# A helical minibinder against a DUF2203 protein

An isoleucine, set between a glutamate and a tyrosine in one of the target's helices, lies where two helices of the starting binder meet the surface. Lysines precede it, and a mix of hydrophobic and acidic residues follows. The target is a DUF2203 domain-containing protein from a Candidatus Woesearchaeota archaeon, and the binder has 77 residues.

Target sequence: MNRLQKTHDQIYFTLEQAQALLPKIKRLAKRLMKIKKSIEIYDLIDVEFDDDNYTEHIRNLRINKQFHKLHYEFFTLLEAIEGTGAIVKDLDLGLIDFFSFHGTKEILLCWKIGEPKLSHWHEVHEGYEQRRPIFFLEDELKEE

Starting binder: MSEEIKKELLEALKESVEKGEVSKSDLRIAVANFVESVVRTRDLTQEEMDEVVEVGREVKREIDEDFEEVVKKLKEL

Here is the predicted structure of the unmutated complex.
Amino acid sequence: MNRLQKTHDQIYFTLEQAQALLPKIKRLAKRLMKIKKSIEIYDLIDVEFDDDNYTEHIRNLRINKQFHKLHYEFFTLLEAIEGTGAIVKDLDLGLIDFFSFHGTKEILLCWKIGEPKLSHWHEVHEGYEQRRPIFFLEDELKEE
Amino acid sequence: MSEEIKKELLEALKESVEKGEVSKSDLRIAVANFVESVVRTRDLTQEEMDEVVEVGREVKREIDEDFEEVVKKLKEL
């Protein structure tokens, strides 16, 4: 029951498919992180609504409009990444995962922003600290 | 890099002050615009972007604490 629904809602990748997607993910992730910083930068502006000062009120409305536009761009990029089937696991660490299989076992292919290629994996319940290089994949998983 | 970025930011704020009368709000916006420009146009690591943002926060605090002193110092640059 839950396996059929879970399988229907998730996109699974071979290593080759994920590697082929990675250039697009790199471009989107770079843009996403820059937009995230732009949003953090707008926290520097102290927006106050004061009905007694029309000029300042209009300025604050324009700043607020830009702030919301940045948020729209942020979520648009996030949706673009996740629309490919990739999973944004952790934006602060820069982690992006891809569901895959090793034999019948479900795994996560793991990419950290800045890495030249997709070269690590971990079990679904594991995270960055437990990830292993792909070339150990068959040897490590045979004991299970 | 923080010291170099702060110097560049203060020079950008000086240019803003020289173009006309500025408010505290105008300087805060100038700080945000400078930091955004650096972050979006330069090839920076995540840590370097965080440093740039923190420089912006530092200068904003100075503007908030004593706007007139900041403007005076900018005119003396």

All structures and binding effects here are predicted by computation, not measured. Every replacement is in the binder, and each trial modifies the running best, initially the starting design.

## The binder's second helix and target Ile41

The first trial is Val31Lys, at a valine that only grazes target Leu44. Computationally, the variant binds unfavorably compared with the running best, and it is set aside. It has no reliable placement on the target, perhaps because a long, charged side chain fits poorly beside the leucine.

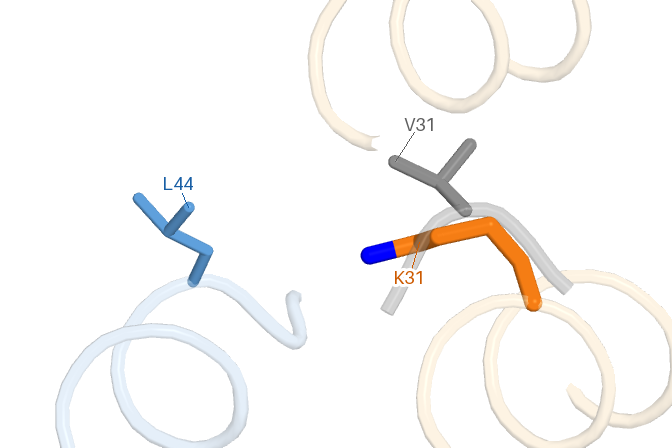
Val31Lys near target Leu44, with the old side chain gray, the new one orange and target residues blue. Dashes in these pictures mark polar contacts in a single prediction; only those that persist from model to model count as bonds in the text.

Val35Gln replaces a valine resting against target Ile41. Bearing this substitution, the binder is predicted to bind less strongly, so the valine stays. The model cannot settle on a bound arrangement, and I suspect glutamine is too long for the space.

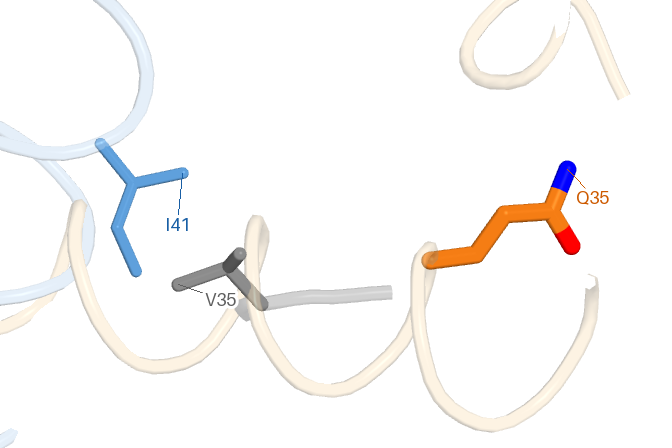
Val35Gln beside target Ile41, with the variant superposed on the earlier design's pose.

Val35Ser + Arg57Trp changes that same valine and a third-helix arginine, which forms a salt bridge with target Asp43 and touches target Leu44. After these replacements, the binder is expected to hold on more tightly, and it becomes the running best. Ser35 still meets target Ile41, while Trp57 gives up the salt bridge but stays against target Leu44. Binder Glu36 gains a hydrogen bond to target Ser38, and binder Val53 reaches target Lys37. A broad ring over the leucine and a compact serine could both help; their effects are not separated.

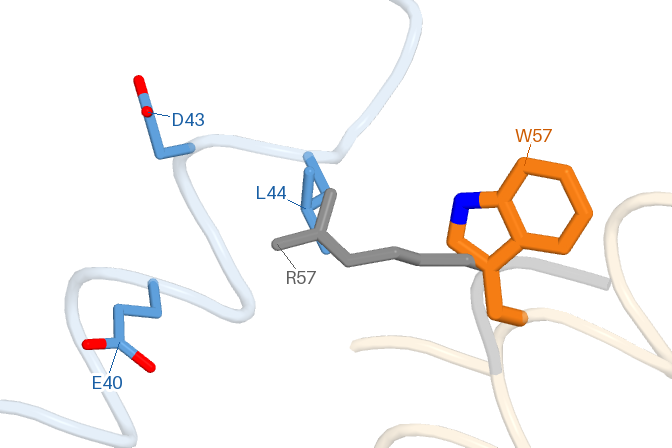
Arg57Trp with target Glu40, Asp43 and Leu44.

Val39Ile enlarges a residue lying against target Lys37 and Ile41. In the calculation, this variant binds comparably to the running best, which keeps its valine. The isoleucine adds side-chain contact and a backbone hydrogen bond with target Lys34, which binder Met49 also reaches, but binder Glu36 loses its bond to target Ser38. The gains and the loss may simply cancel.

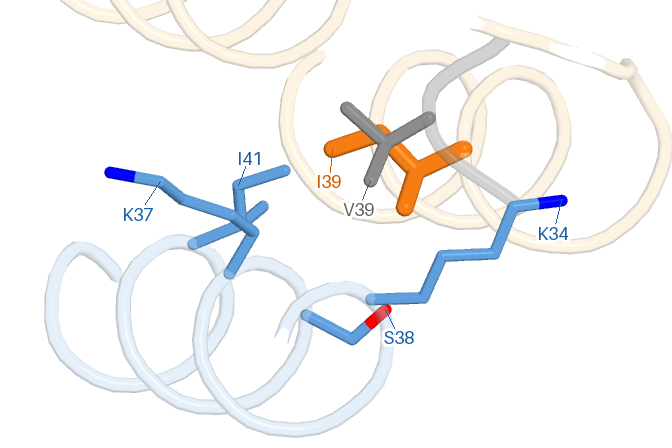
Val39Ile among target Lys34, Lys37, Ser38 and Ile41.

Ala32Asn alters an alanine sitting against target Ile45. With this substitution, predicted binding is much weaker, and the alanine is kept. No trustworthy complex emerges. A methyl group lets the helix approach closely, whereas an amide probably crowds the isoleucine and finds no hydrogen-bond partner.

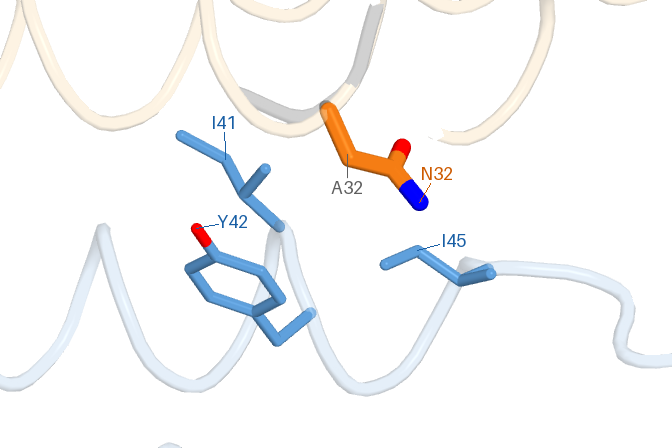
Ala32Asn near target Ile41, Tyr42 and Ile45, overlaid on the earlier design's pose.

Ser35Val + Glu36Tyr restores the valine facing target Ile41 and replaces a glutamate that hydrogen-bonds to target Ser38 and lies along target Ile41 and Tyr42. The modelled grip is far looser than that of the running best, and the pair is dropped. The binder's position becomes uncertain. Since the starting design accommodates Val35, the bulky tyrosine is the likelier cause, though it is not tested alone.

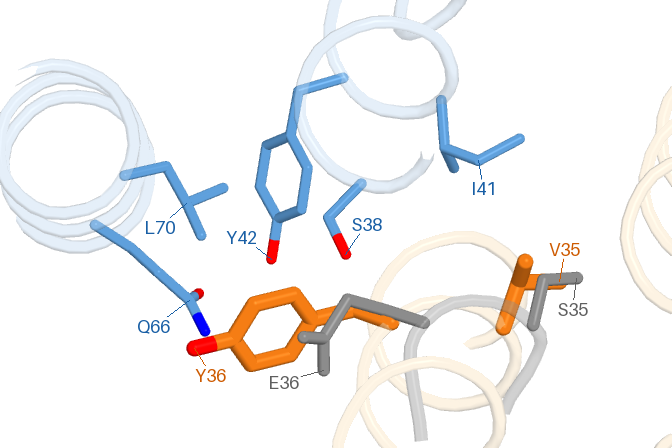
Ser35Val + Glu36Tyr with target Ser38, Ile41, Tyr42, Gln66 and Leu70.

## The target's acidic loop and lysine-bearing helix

Lys60Glu reverses the charge of a third-helix residue touching Asp46 in a target loop. Computationally, the variant compares unfavorably with the running best and is not retained. Glu60 makes no persistent contact with the target, plausibly because the aspartate repels it.

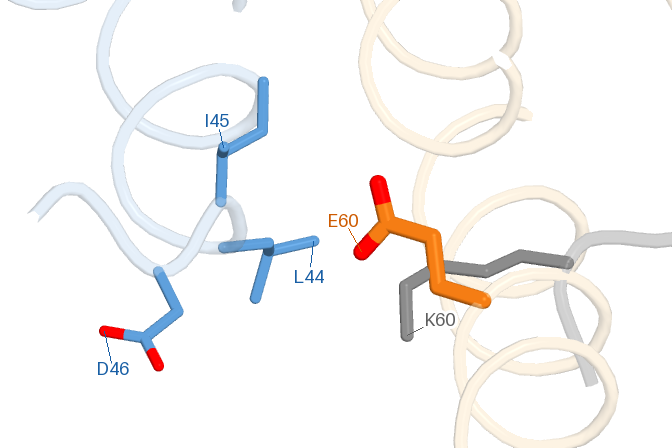
Lys60Glu opposite target Leu44, Ile45 and Asp46.

Val39Asp puts a charge where valine meets target Lys37 and Ile41. The resulting binder is predicted to bind much less strongly, so Val39 remains. No convincing pose is found. Despite the nearby lysine, the position seems to need hydrocarbon: valine and isoleucine both serve, while a carboxylate would be costly to bury.

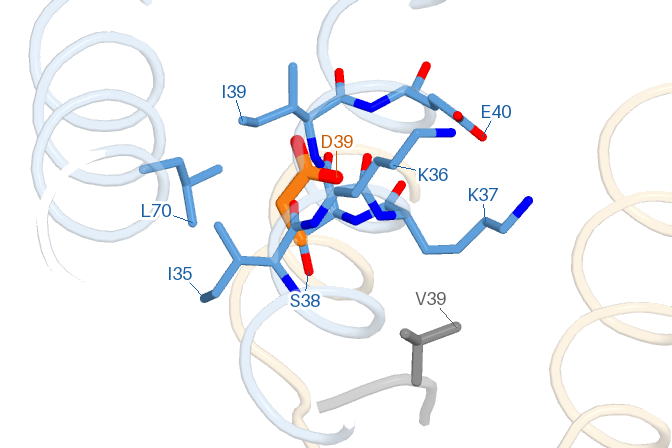
Val39Asp near target Lys37, Ser38 and Glu40, superposed on the earlier design's pose.

Val53Tyr changes the valine that meets target Lys37 and Ile41 from the third helix. After this replacement, the binder is expected to hold on far more loosely, and the running best stands. The docking is unreliable, most likely because the ring cannot fit a space that suits valine.

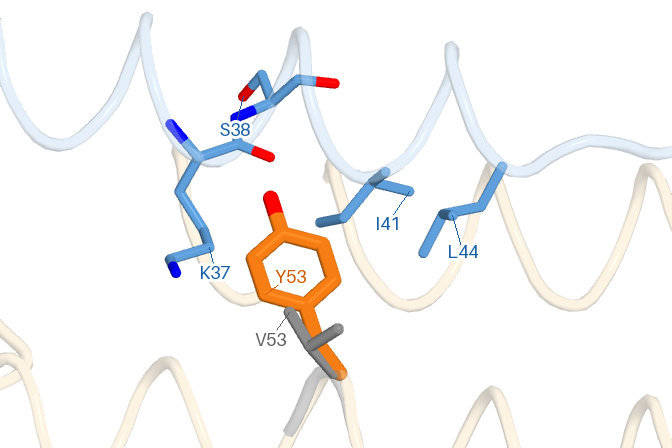
Val53Tyr against target Lys37, Ser38, Ile41 and Leu44, overlaid on the earlier design's pose.

Arg40Met replaces a second-helix arginine whose contact with target Lys34 is a backbone hydrogen bond. Computed binding is far more favorable, and this variant becomes the running best. Met40 keeps the bond and lies against target Lys34 and Ile35. Elsewhere, binder Arg28 reaches target Ile45, binder Met49 reaches target Lys34, and binder Glu36 switches its hydrogen bond from target Ser38 to Tyr42. Methionine probably helps by covering nonpolar surface while removing a positive charge beside a lysine.

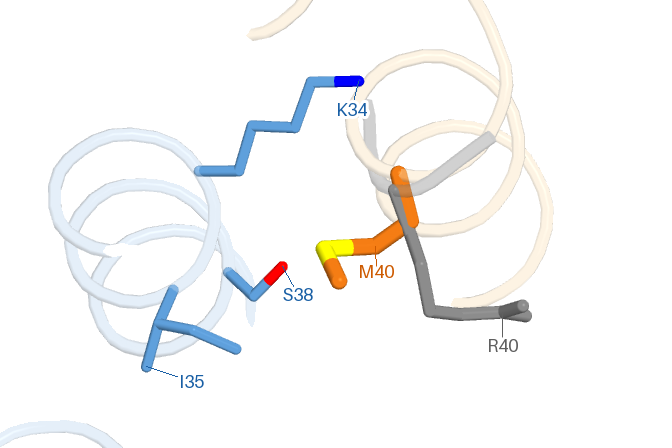
Arg40Met with target Lys34, Ile35 and Ser38.

## The flanks and the center of the interface

Ser25Tyr + Asp43Arg alters a second-helix serine that hydrogen-bonds to target Arg59 and a loop aspartate that forms a salt bridge with target Lys30. Bearing both, the binder is predicted to bind much less strongly, and neither is kept. Its placement is unresolved. Tyrosine may be too large to reproduce the serine's bond, and arginine would face a like charge; either could be responsible.

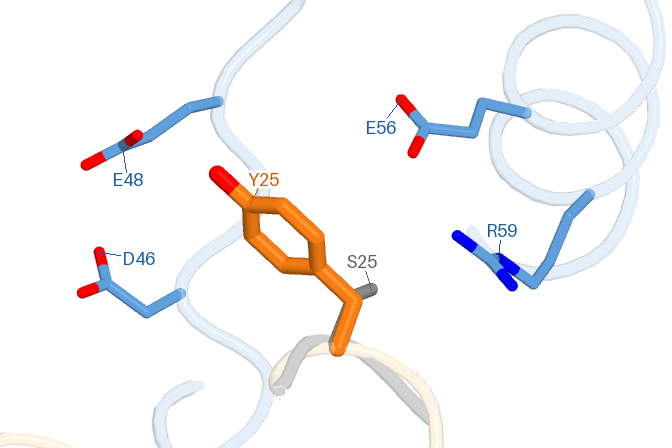
Ser25Tyr near target Asp46, Glu48, Glu56 and Arg59, superposed on the earlier design's pose.

Ser35Glu + Val53Met changes two residues that touch target Ile41, with the valine also meeting target Lys37. The expected hold on the target is far looser, so the pair is discarded. There is no dependable bound model. Both side chains grow longer, and crowding would agree with the earlier glutamine and tyrosine results at these positions.

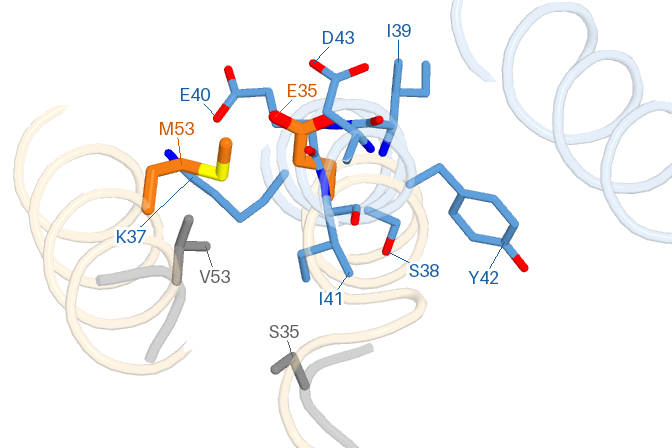
Ser35Glu + Val53Met along target Lys37 to Asp43, overlaid on the earlier design's pose.

Met49Arg replaces a third-helix methionine lying across target Lys34 and Lys37. Computationally, it binds far less favorably than the running best, and Met49 stays. The complex is poorly defined. Methionine can lie along the lysines' hydrocarbon stems, whereas arginine presumably brings repulsion from their charged tips.

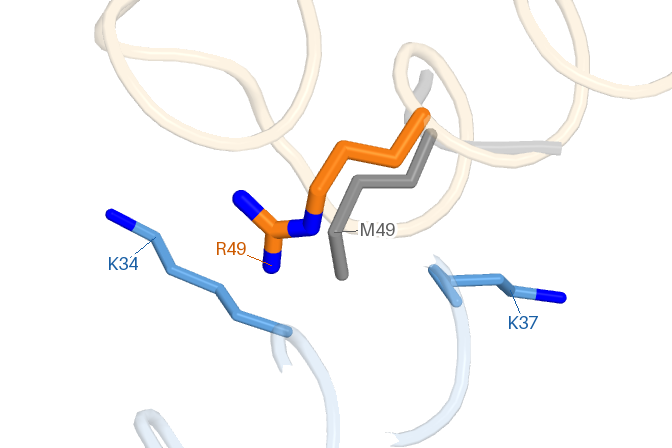
Met49Arg beside target Lys34 and Lys37.

## The third helix and its second-helix neighbors

Gln46Leu changes a glutamine that only brushes target Met33 and Ile113. With leucine there, the binder is predicted to bind more strongly and takes over as the running best. Leu46 settles against target Met33, although binder Val39 loses touch with target Lys37. The likely gain is a proper hydrophobic contact in place of a glancing polar one.

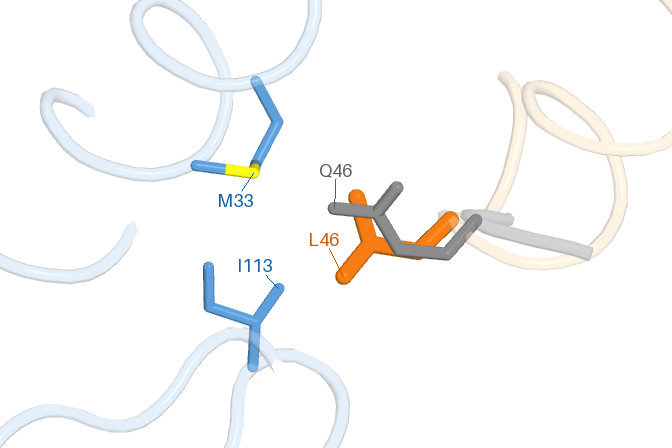
Gln46Leu with target Met33 and Ile113.

Ile29Val + Met49Ser shortens two side chains. The isoleucine touches target Ile45, Arg59 and Ile63, while the methionine now spans target Lys30, Lys34 and Lys37. After these replacements, the modelled hold is far looser, and both are rejected. Val29 keeps only target Ile45, and Ser49 only target Lys37. Binder Val39 regains target Lys37 but loses a backbone hydrogen bond to target Lys34. Lost packing probably explains the drop, though I cannot divide it between the sites.

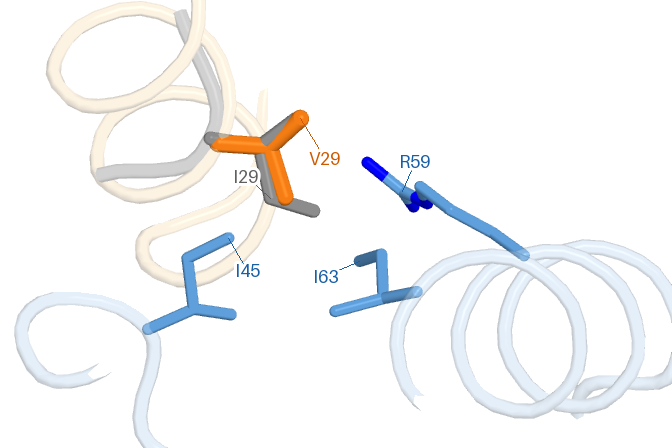
Ile29Val with target Ile45, Arg59 and Ile63.

Asp50Asn + Gly56Ala modifies an aspartate salt-bridged to target Lys37 and a glycine at the margin of target Leu44. The computed binding compares favorably, making this the running best. Asn50 hydrogen-bonds to the same lysine, and Ala56 still only skims the leucine. Binder Trp57 gains a hydrogen bond to the backbone of target Glu40, and binder Asn33 takes over the bond to target Tyr42 from binder Glu36. Asparagine may ease repulsion from target Glu40, which lay near Asp50 at the start, and alanine may steady the helix. Neither is tested alone.

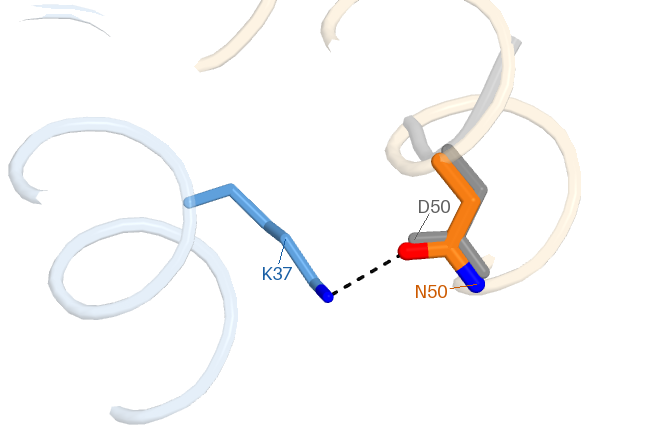
Asp50Asn beside target Lys37.

Glu36Lys + Val53Ala replaces a glutamate lying against target Ser38 and Tyr42, and the valine against target Lys37 and Ile41. Bearing the pair, the binder is predicted to bind much less strongly, leaving the running best unchanged. No credible pose results. Lysine adds positive charge near a lysine-rich helix and alanine may leave a gap over the isoleucine, so either could account for it.

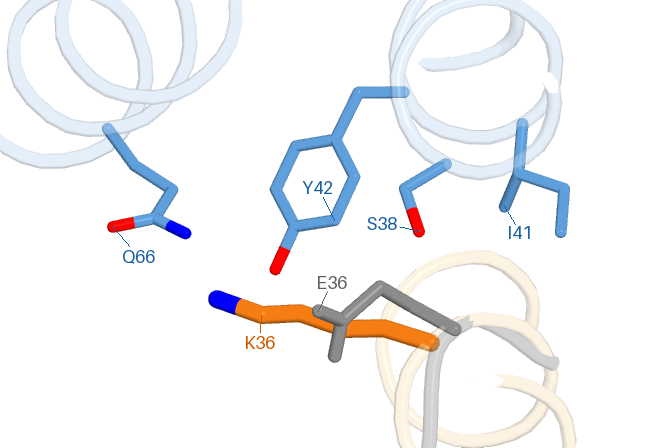
Glu36Lys near target Ser38, Ile41, Tyr42 and Gln66, superposed on the earlier design's pose.

## The whole interface

The best design overall carries Val35Ser + Arg40Met + Gln46Leu + Asp50Asn + Gly56Ala + Arg57Trp. Its interface is modelled with confidence, and its predicted binding is far better than that of the starting design.

Final binder: MSEEIKKELLEALKESVEKGEVSKSDLRIAVANFSESVVMTRDLTLEEMNEVVEVAWEVKREIDEDFEEVVKKLKEL

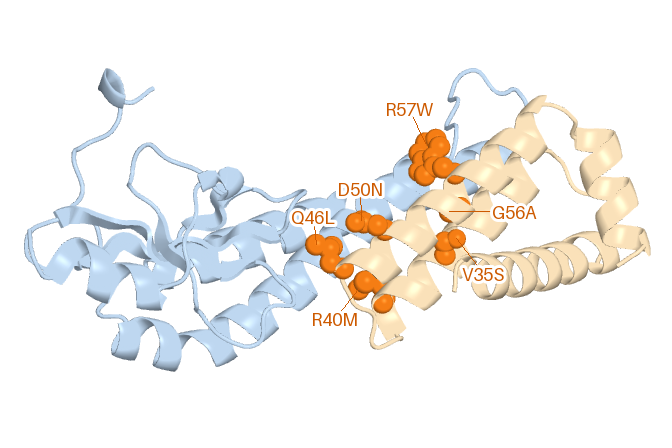
The final complex, with the target pale blue, the binder pale orange and side chains that differ from the start as orange spheres.

The predictions favor a close fit over target Ile41, Leu44 and Ile45, made by compact binder residues: Val31, Ala32, Ser35 and Val53. Larger hydrophobic side chains belong around that center, with binder Ile29 at target Ile63, Trp57 at target Leu44, Met40 at target Ile35 and Leu46 at target Met33. The stems of the target's lysines also serve as nonpolar surface, suiting binder Met49 and either valine or isoleucine at binder position 39.

Polar contacts complete the modelled interface. Binder Ser25 and Asp26 engage target Arg59, binder Arg28 pairs with target Asp46, and binder Asp43 pairs with target Lys30. The amides of binder Asn33 and Asn50 bond to target Tyr42 and Lys37, respectively.

The predictions argue against longer or bulkier side chains in the center, an acid at binder position 39 or 60, and positive charge facing the target's lysines at binder position 40 or 49. On the weaker evidence of paired replacements, they also discourage trimming binder Ile29, Met49 or Val53, or exchanging binder Glu36 for tyrosine or lysine.